# Side-chain replacements in a minibinder for H/ACA ribonucleoprotein complex subunit 2

The target is H/ACA ribonucleoprotein complex subunit 2 from Panarthropoda.

Target sequence: MVEEESKAEEMEVDGGGEGKVSYEDRLLYVTPIAKPMASKKLTKKIYKLIKKAKKQKGFLRAGLKDVSTRIRKGDRGIVILAGDAQPIDCMCHLPCVCEELNIPYCYTPSRQDLGFAMGTLRKVMMMQVLPNADYQDLYDKVAEEIAALPVPQ

Starting binder: SREERRRKLANFFRYLLREYKDFARKSRDERMKRNTRAALRAHLRYLRKKLTPGTYQELKRELNQ

Structure prediction before any mutation:
């Protein structure tokens, strides 16, 4: 039997870090061009999706080289970018690629929280999540909510 | 079509540029302004091969305003 009791006791904990960093506090460090930005509710769903995808080998990729390679090979899964990353040449092109290829993508506020969602203390600047039967309903819901985010004119 | 893709890319860049200019007008965070502008330059450099030369120069002019 799997023990889940500790999770139930901390259901309302928003961040894992010391001092409970709020979504709003995370936004203070986000670049103004991190658009579209996921809402607080969507961000929580995205972290849940990442945790589920991590359990399925090959369905979560993290980092610029791996994500770029997977997209080049034809994968069109949801792309998540951290809005507090310092923009660099190699990262700045991913929104353009996603727009051209109709890949659902958005920003979430924090590299640290992305890393935490995949079970690491390392800061993670970007991820791609592929659809899988084990979380297909959540994947589809997240993709639908991403498509509903404000789009550029 | 190729023209439609170019239009989407240019419109998206202009959207980001408007967000940056609004932030730059209101904020005293000079490091964030500088870093964001550098990111826009890198973004535009990526677009150079994707856009017509005329559209590229237009966006470059808009960034430098």
């Amino acid at each position: 039997m799997v023990e889940e009791e500790s999770k139930a006791e901390e259901m309302e904990v928003d961040g894992g870090g010391e001092g409970k960093v709020s979504y709003e506090d995370r936004l203070l460090y986000v670049t103004p061009i991190a658009k579209p930005m996921a809402s607080k509710k969507l961000t929580k769903k995205i972290y849940k999706l990442i945790k589920k995808a991590k359990k399925q080998k090959g369905f979560l990729r993290a980092g610029l080289k791996d994500v770029s390679t997977r997209i080049r090979k034809g994968d069109r899964g949801i792309v998540i970018l951290a809005g507090d990353a310092q923009p660099i040449d190699c990262m700045c092109h991913l929104p353009c690629v996603c727009e051209e290829l109709n890949i659902p993508y958005c920003y979430t506020p924090s590299r640290q929280d992305l890393g935490f969602a995949m079970g690491t203390l390392r800061k993670v600047m970007m991820m791609q999540v592929l659809p899988n039967a084990d979380y297909q309903d959540l994947y589809d819901k997240v993709a639908e909510e991403i498509a509903a985010l404000p789009v550029p004119q | 079509s190729r023209e439609e893709r170019r239009r989407k890319l240019a419109n998206f860049f202009r959207y980001l540029l408007r967000e940056y200019k609004d932030f730059a007008r209101k904020s005293r965070d000079e490091r964030m302004k500088r870093n964001t502008r550098a990111a826009l330059r890198a973004h535009l450099r990526y677009l150079r091969k994707k856009l017509t030369p005329g559209t590229y120069q237009e966006l470059k002019r808009e960034l430098n305003q």

All structures here are modeled, and every effect on binding is a prediction drawn from them rather than a measurement.

## Helix 1 and its neighbors

Trial 1 applies p.Leu9Gln/p.Phe23Leu to the starting binder, the initial parent. Leu9 rests against the target's Cys96 and Glu100, and Phe23 against its Pro32. Predicted affinity falls sharply. Gln9 hydrogen-bonds to Glu100 but leaves Cys96, and although Leu23 still meets Pro32, the binder's Met32 no longer does. Lost nonpolar contact is a plausible cause, but either replacement could be responsible.

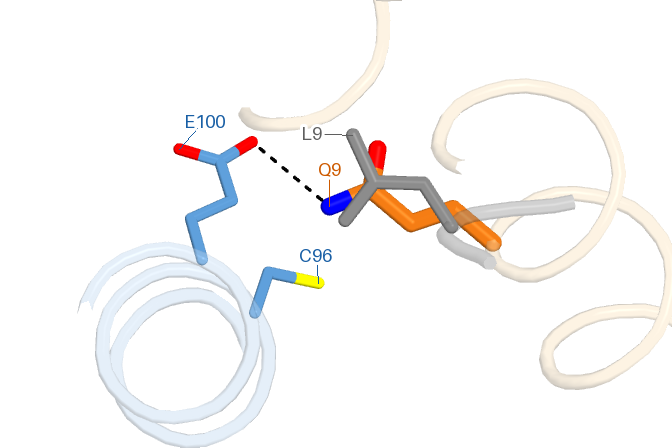
The p.Leu9Gln replacement beside target Cys96 and Glu100, with the old side chain in gray, the new one in orange and target residues in blue. Here and below, any dashes link polar atoms that lie close in one sampled model; the discussion ignores those that don't recur across predictions.

In trial 2, p.Lys8Arg alters a residue that only grazes the target's Glu99 and Asn102. The score is essentially unchanged, and the parent stays. Arg8 hydrogen-bonds to the Glu99 backbone and the binder's Arg5 reaches target Glu100, but such contacts may gain little in competition with water.

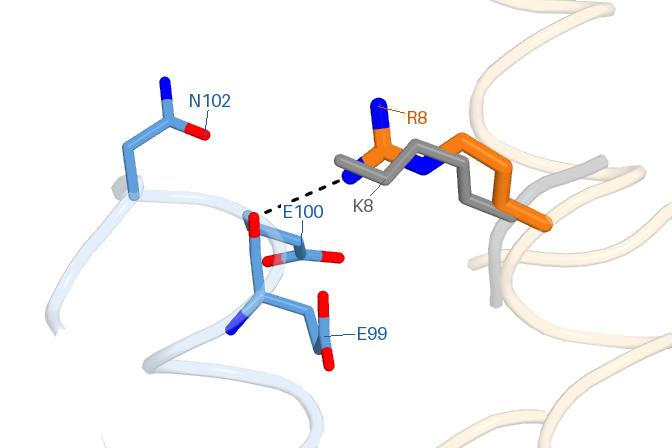
The p.Lys8Arg replacement with target Glu99, Glu100 and Asn102.

Trial 3, p.Leu16Met, concerns a leucine lying against Ile33 and Lys35 in a target loop. The variant is expected to be a weaker binder. Met16 keeps only Ile33, while the binder's Arg5 takes up a contact with target Glu100 that its Leu9 loses. Branched leucine probably fits the loop better than the more flexible methionine.

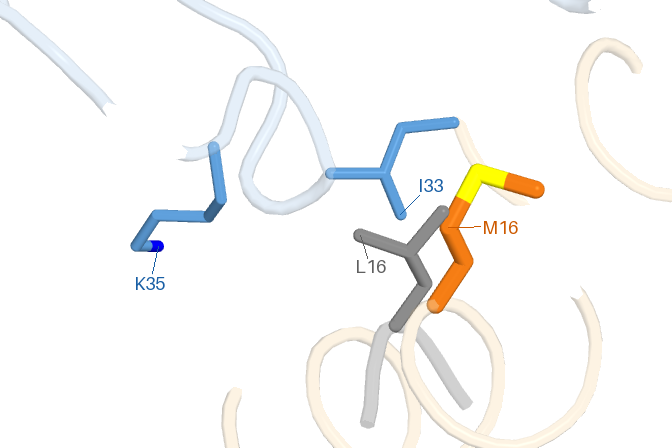
The p.Leu16Met replacement with target Ile33 and Lys35.

## Helix 2 and the face it shares with helix 1

Trial 4 combines p.Phe23Leu/p.Asn35Phe. In the parent, Phe23 touches target Pro32 and Asn35 hydrogen-bonds to target Gln86. The result is far inferior by the score. Leu23 remains on Pro32 and Phe35 settles against the target's Pro87 and Ile88, but the pose shifts. Despite new contacts elsewhere, the binder's Leu16 is drawn off target Ile33 and Lys35. Leu23 also featured in trial 1, which makes it suspect, though it is never tested alone.

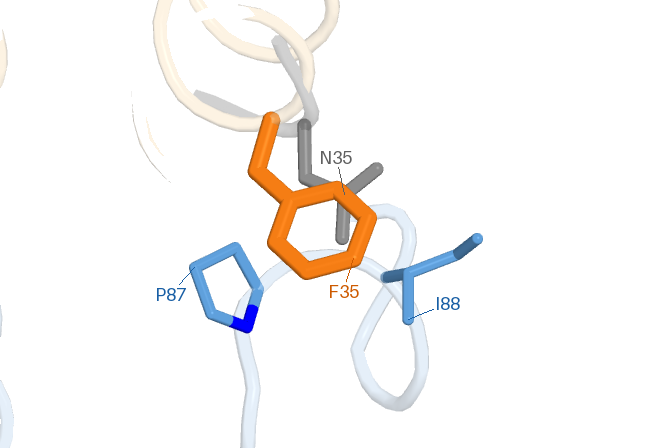
The p.Asn35Phe replacement with target Pro87 and Ile88, the old binder superimposed on the new pose.

In trial 5, p.Asp22Glu/p.His43Phe changes an aspartate with no stable target contact and a histidine that leans on target Cys96. Predicted affinity holds level, so the parent is retained. Glu22 stays free, while Phe43 spans the target's Cys92, His93 and Cys96. The binder's Phe12 gains Cys96, but its Tyr46 loses that residue and its Leu9 loses target Glu100, so gains and losses may cancel.

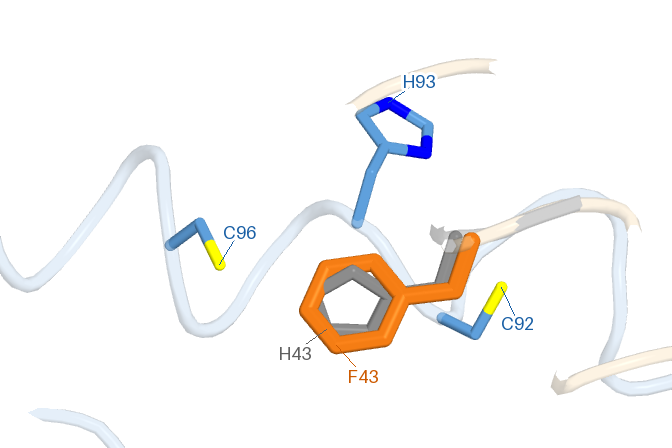
The p.His43Phe replacement with target Cys92, His93 and Cys96.

Trial 6 changes the same histidine on target Cys96 through p.His43Met. Predicted affinity rises, and this variant becomes the parent. Met43 lies across the target's Cys92 and Cys96, and the binder's Arg5 meets target Glu100. A flexible, nonpolar thioether seems suited to this pair of cysteines, perhaps covering them without the demands of a rigid ring.

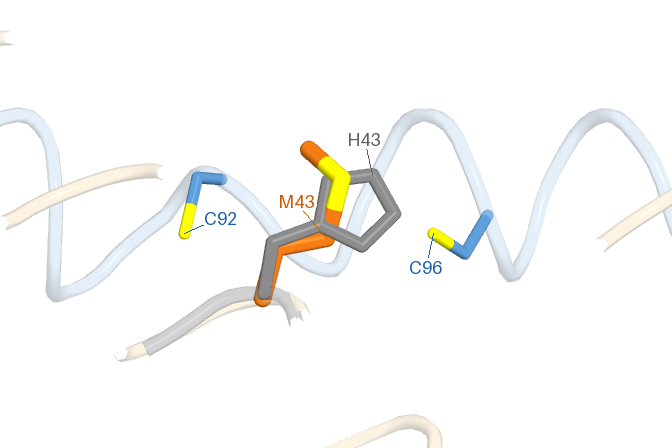
The p.His43Met replacement with target Cys92 and Cys96.

Trial 7 introduces p.Phe12Leu/p.Phe23Tyr. In the current parent, Phe12 contacts the target's Pro95, Cys96 and Glu99, and Phe23 its Pro32. The pair is superior by the score, and both replacements are carried forward. Leu12 keeps Pro95 and Cys96 and exchanges Glu99 for Pro152, while Tyr23 preserves a ring on Pro32. The binder's Asn11 now touches target Gln153 and hydrogen-bonds to its backbone. The smaller leucine may let the target's C terminus approach more closely, although the credit cannot be divided between the replacements.

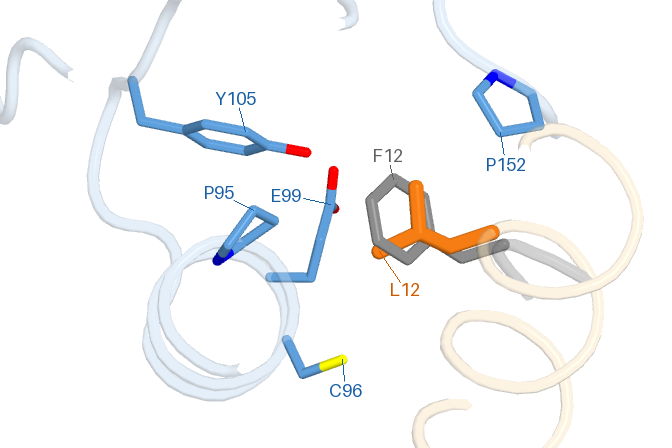
The p.Phe12Leu replacement with target Pro95, Cys96, Glu99, Tyr105 and Pro152.

## The target loop around Ile33 and the binder's periphery

Trial 8, p.Arg31Ser, shortens a side chain with no lasting hold on the target. The variant scores about the same and is not kept. Ser31 makes no steady contact either, suggesting that the interface depends little on this position.

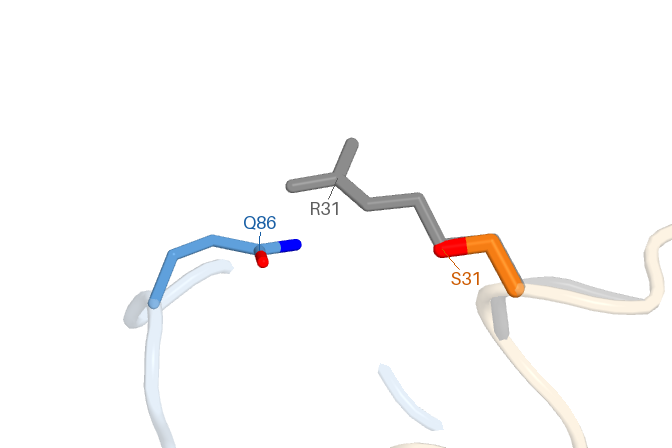
The p.Arg31Ser replacement near target Gln86.

Trial 9 tests p.Leu16Ile/p.Thr36Arg. Leu16 sits on the target's Ile33 and Lys35, while Thr36 hydrogen-bonds to its Thr31 and nestles against Pro32 and Ile33. A much weaker binder is expected. The complex can no longer be placed reliably, so no new contacts can be assigned. A long, charged arginine may not fit where threonine meets the loop, but isoleucine's different branching could also contribute.

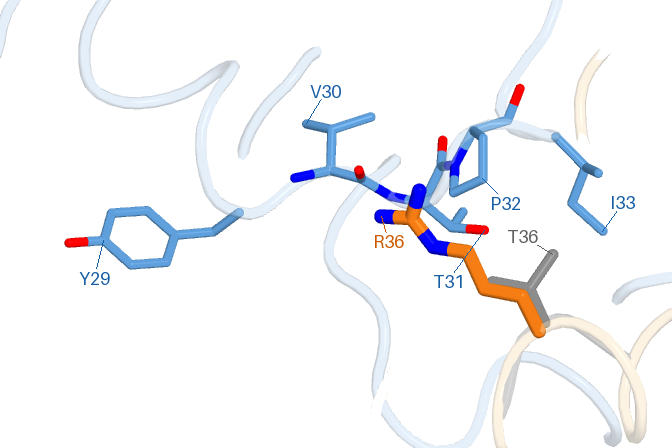
The p.Thr36Arg replacement beside target Tyr29 through Ile33, with the variant superimposed on the earlier design's pose.

In trial 10, p.Arg2Lys exchanges basic residues at a position with no regular target partner. Predicted affinity is effectively unaltered, and the parent stands. Lys2 is likewise unengaged. A salt bridge from the binder's Lys8 to target Glu99 disappears, apparently at little cost.

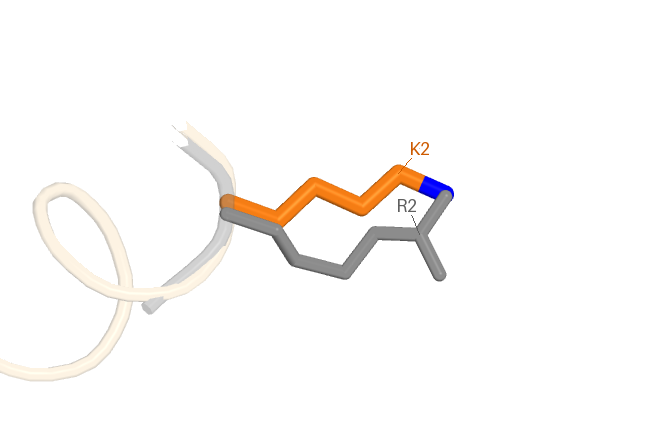
The p.Arg2Lys replacement, with no target residue near enough to draw.

Trial 11 pairs p.Glu19Gln/p.Leu40Met. Glu19 lies along target Lys35 and forms a salt bridge with it, and Leu40 touches target Ile33. The score does not separate this variant from the parent, which remains. Gln19 still lies along Lys35 without the charge pairing, and Met40 maintains contact with Ile33. The salt bridge therefore looks dispensable, and position 40 appears to accept another sizable hydrophobic residue.

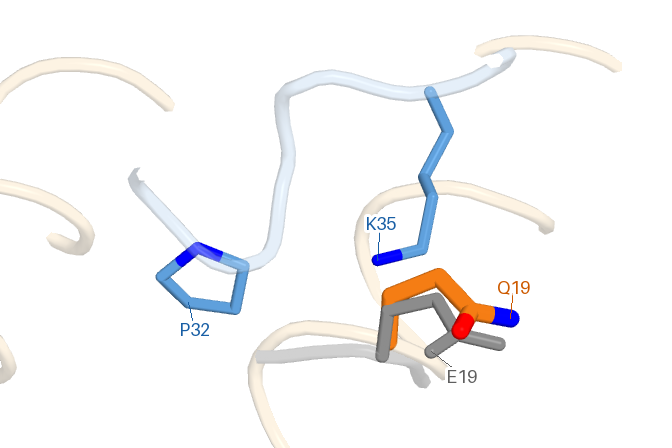
The p.Glu19Gln replacement with target Pro32 and Lys35.

Trial 12, p.Leu16Trp/p.Tyr23Gln, replaces the leucine on target Ile33 and Lys35 and the ring on target Pro32. Predicted affinity falls. Gln23 still touches Pro32, and Trp16 reaches the target's Ile33, Pro95 and Cys96 while hydrogen-bonding to the Lys35 backbone. However, the binder's Leu12 moves from Pro95 to Glu99, and its Asn11 and Met32 lose packing against target Gln153 and Thr31, respectively. The indole may crowd its neighbors, though removing the ring at position 23 could matter too.

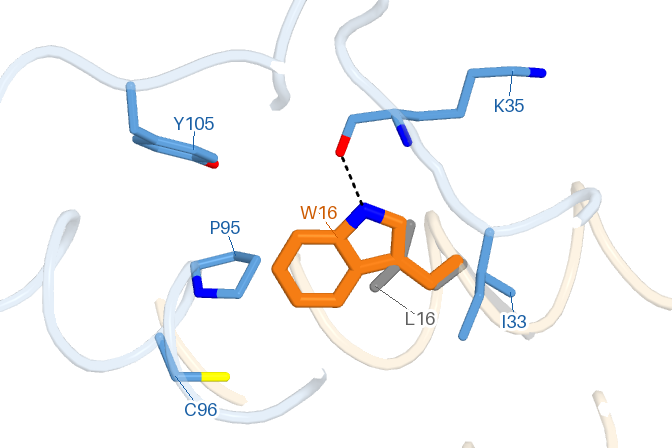
The p.Leu16Trp replacement with target Ile33, Lys35, Pro95, Cys96 and Tyr105.

Trial 13 makes p.Arg18Gln/p.Gln57Glu, in helices 1 and 3, where neither residue consistently reaches the target. Expected binding is comparable, and the parent is unchanged. The new residues also stay clear, which probably explains why the shift in charge matters so little.

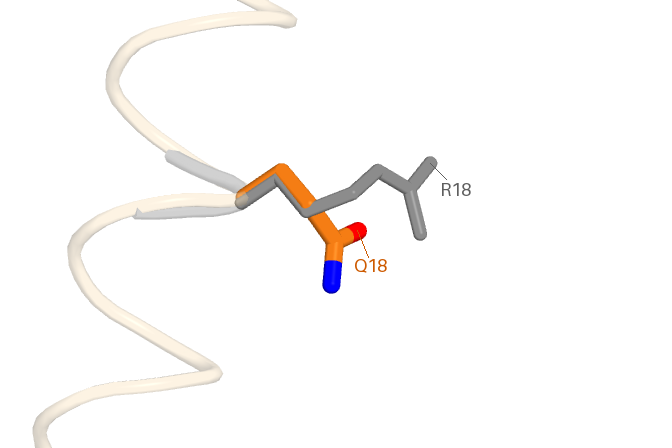
The p.Arg18Gln replacement, with no target residue within drawing range.

## Contacts with the target's C terminus, helix and loop

In trial 14, p.Tyr15Asp removes a ring that contacts the target's Lys35 and Pro152. Predicted affinity barely moves, and the replacement is not adopted. Asp15 retains only Pro152, and the salt bridge between binder Glu19 and target Lys35 is lost. Neither that bridge nor the ring seems essential.

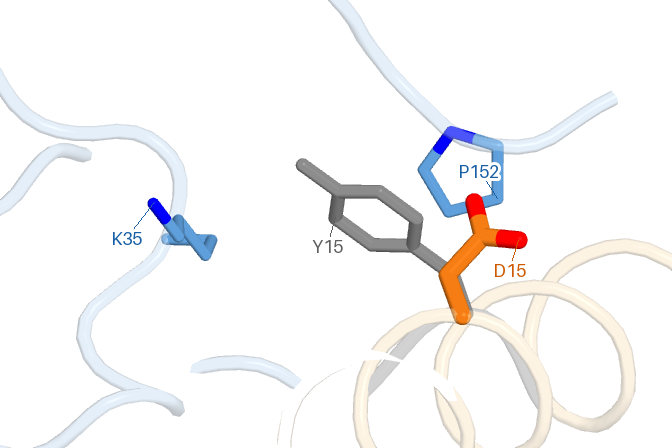
The p.Tyr15Asp replacement with target Lys35 and Pro152.

Trial 15 applies p.Leu9Phe/p.Leu16Ala. Leu9 adjoins the target's Cys96 and Glu100, and Leu16 its Ile33 and Lys35. This design is inferior by the score. Phe9 keeps the same partners, but Ala16 reaches only Ile33. Nearby, the binder's Leu12, Glu19 and Leu40 lose packing against target Pro95, Lys35 and Ile33, respectively. Alanine may leave the space underfilled, although an effect of Phe9 cannot be excluded.

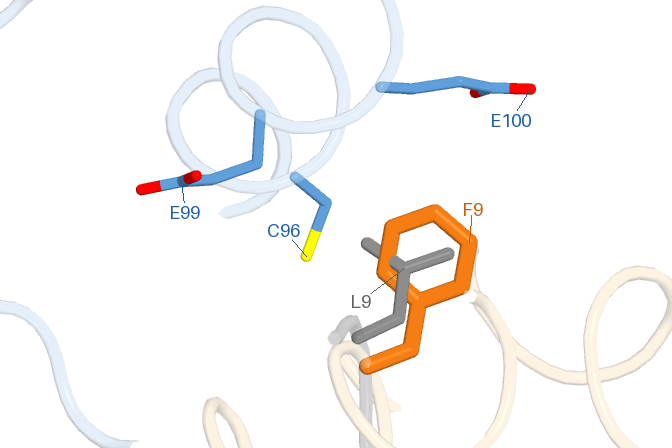
The p.Leu9Phe replacement with target Cys96, Glu99 and Glu100.

Trial 16, p.Tyr15Gly/p.Met43Phe, changes the tyrosine on target Lys35 and Pro152 and the methionine on target Cys92 and Cys96. It is expected to give a weaker binder. Gly15 merely brushes the target's Pro152 and Gln153, and Phe43 holds only Cys96. The binder's Ala39 and Tyr46 come away from target Cys92 and Val97, respectively, and its Asn11 loses the hydrogen bond to Gln153. A poorer fit for phenylalanine would agree with trials 5 and 6, but glycine may also destabilize helix 1.

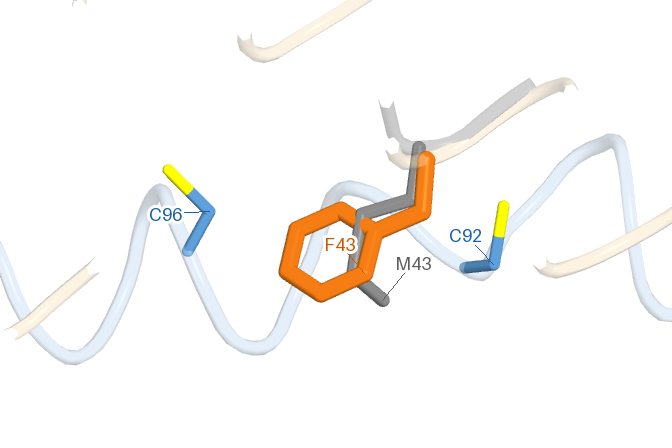
The p.Met43Phe replacement with target Cys92 and Cys96.

Trial 17 alters the methionine spanning those target cysteines on its own, with p.Met43Asp. Predicted affinity drops steeply. Asp43 touches only Cys92, and the binder's Asn11 loses packing against target Gln153. The short carboxylate withdraws from Cys96 and probably pays heavily for shedding water in a nonpolar site.

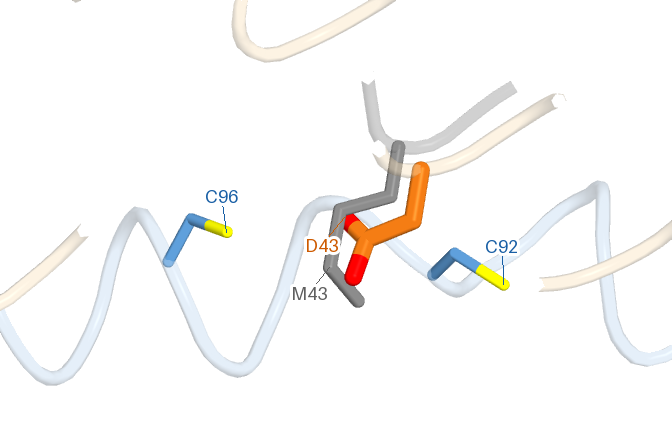
The p.Met43Asp replacement with target Cys92 and Cys96.

In trial 18, p.Glu58Ala trims a helix 3 residue that has no persistent target contact. The variant is on a par with the parent by the score and is set aside. Ala58 is also out of contact. The salt bridge from binder Glu19 to target Lys35 lapses, a distant change that the contacts do not explain.

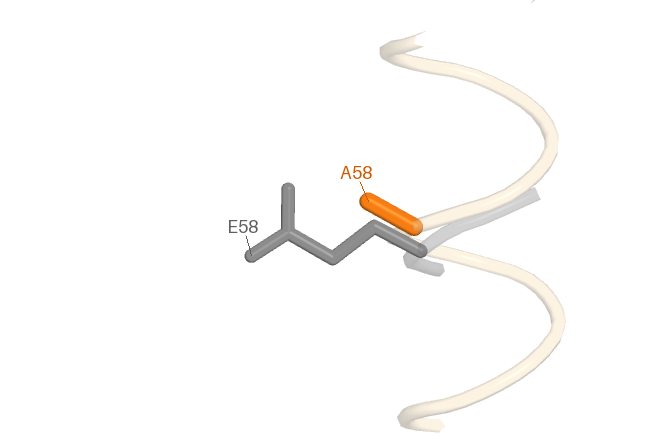
The p.Glu58Ala replacement, with no target residue close enough to show.

Trial 19, p.Leu40Asn, replaces a leucine that presses on target Ile33. The variant is far inferior by the score. No dependable pose emerges, so the contacts of Asn40 are unknown. Since methionine was tolerated in trial 11, the position probably needs hydrophobic bulk, whether to cover Ile33 or to support the binder's own fold.

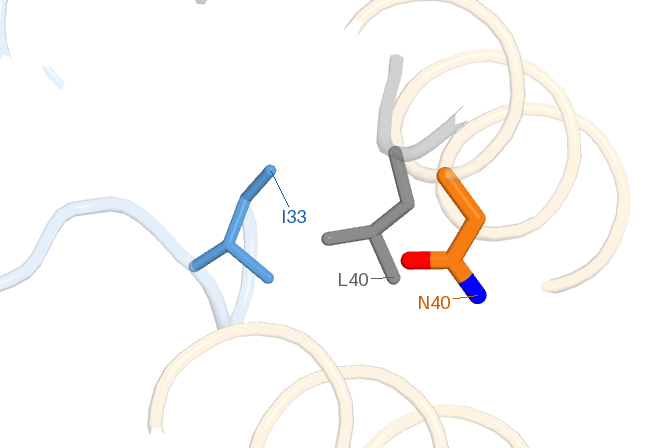
The p.Leu40Asn replacement beside target Ile33, with the variant superimposed on the earlier design's pose.

## The interface as a whole

The best design is the parent established in trial 7, carrying p.Phe12Leu/p.Phe23Tyr/p.His43Met. It is far superior to the starting binder by the score, and its interface is predicted with confidence.

Final binder: SREERRRKLANLFRYLLREYKDYARKSRDERMKRNTRAALRAMLRYLRKKLTPGTYQELKRELNQ

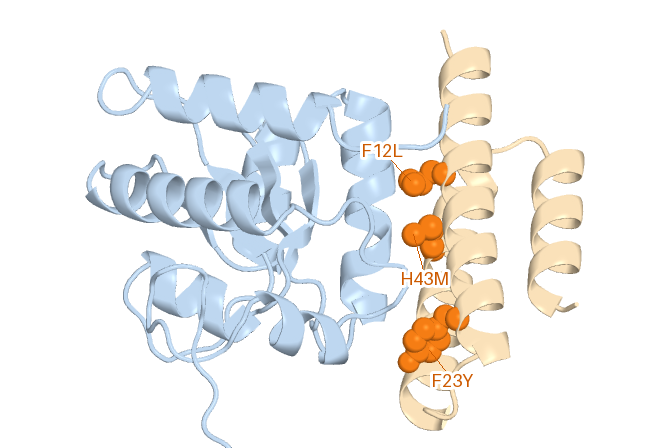
The final complex, with the target in pale blue, the binder in pale orange and side chains that differ from the start as orange spheres.

The predictions favor closely fitted nonpolar side chains on two target surfaces. On the helix bearing Cys92, Pro95 and Cys96, they favor the binder's Met43, flanked by Leu9 and Leu12, with Tyr46 and Leu47 adding cover. On the loop from Thr31 to Lys35, they favor leucine at binder position 16, leucine or methionine at 40, the small hydrogen-bonding Thr36, and an aromatic ring at 23 against target Pro32. The evidence for positions 9, 12, 23 and 36 comes only from paired replacements.

The predictions are more forgiving at binder positions 8, 15 and 19, and at those that do not reach the target. They weigh against a charge at 43, a small polar residue at 40, and departures from leucine at 16, since every variant changed there is inferior. Added hydrogen bonds or larger rings bring no predicted benefit when the surrounding nonpolar contacts are lost.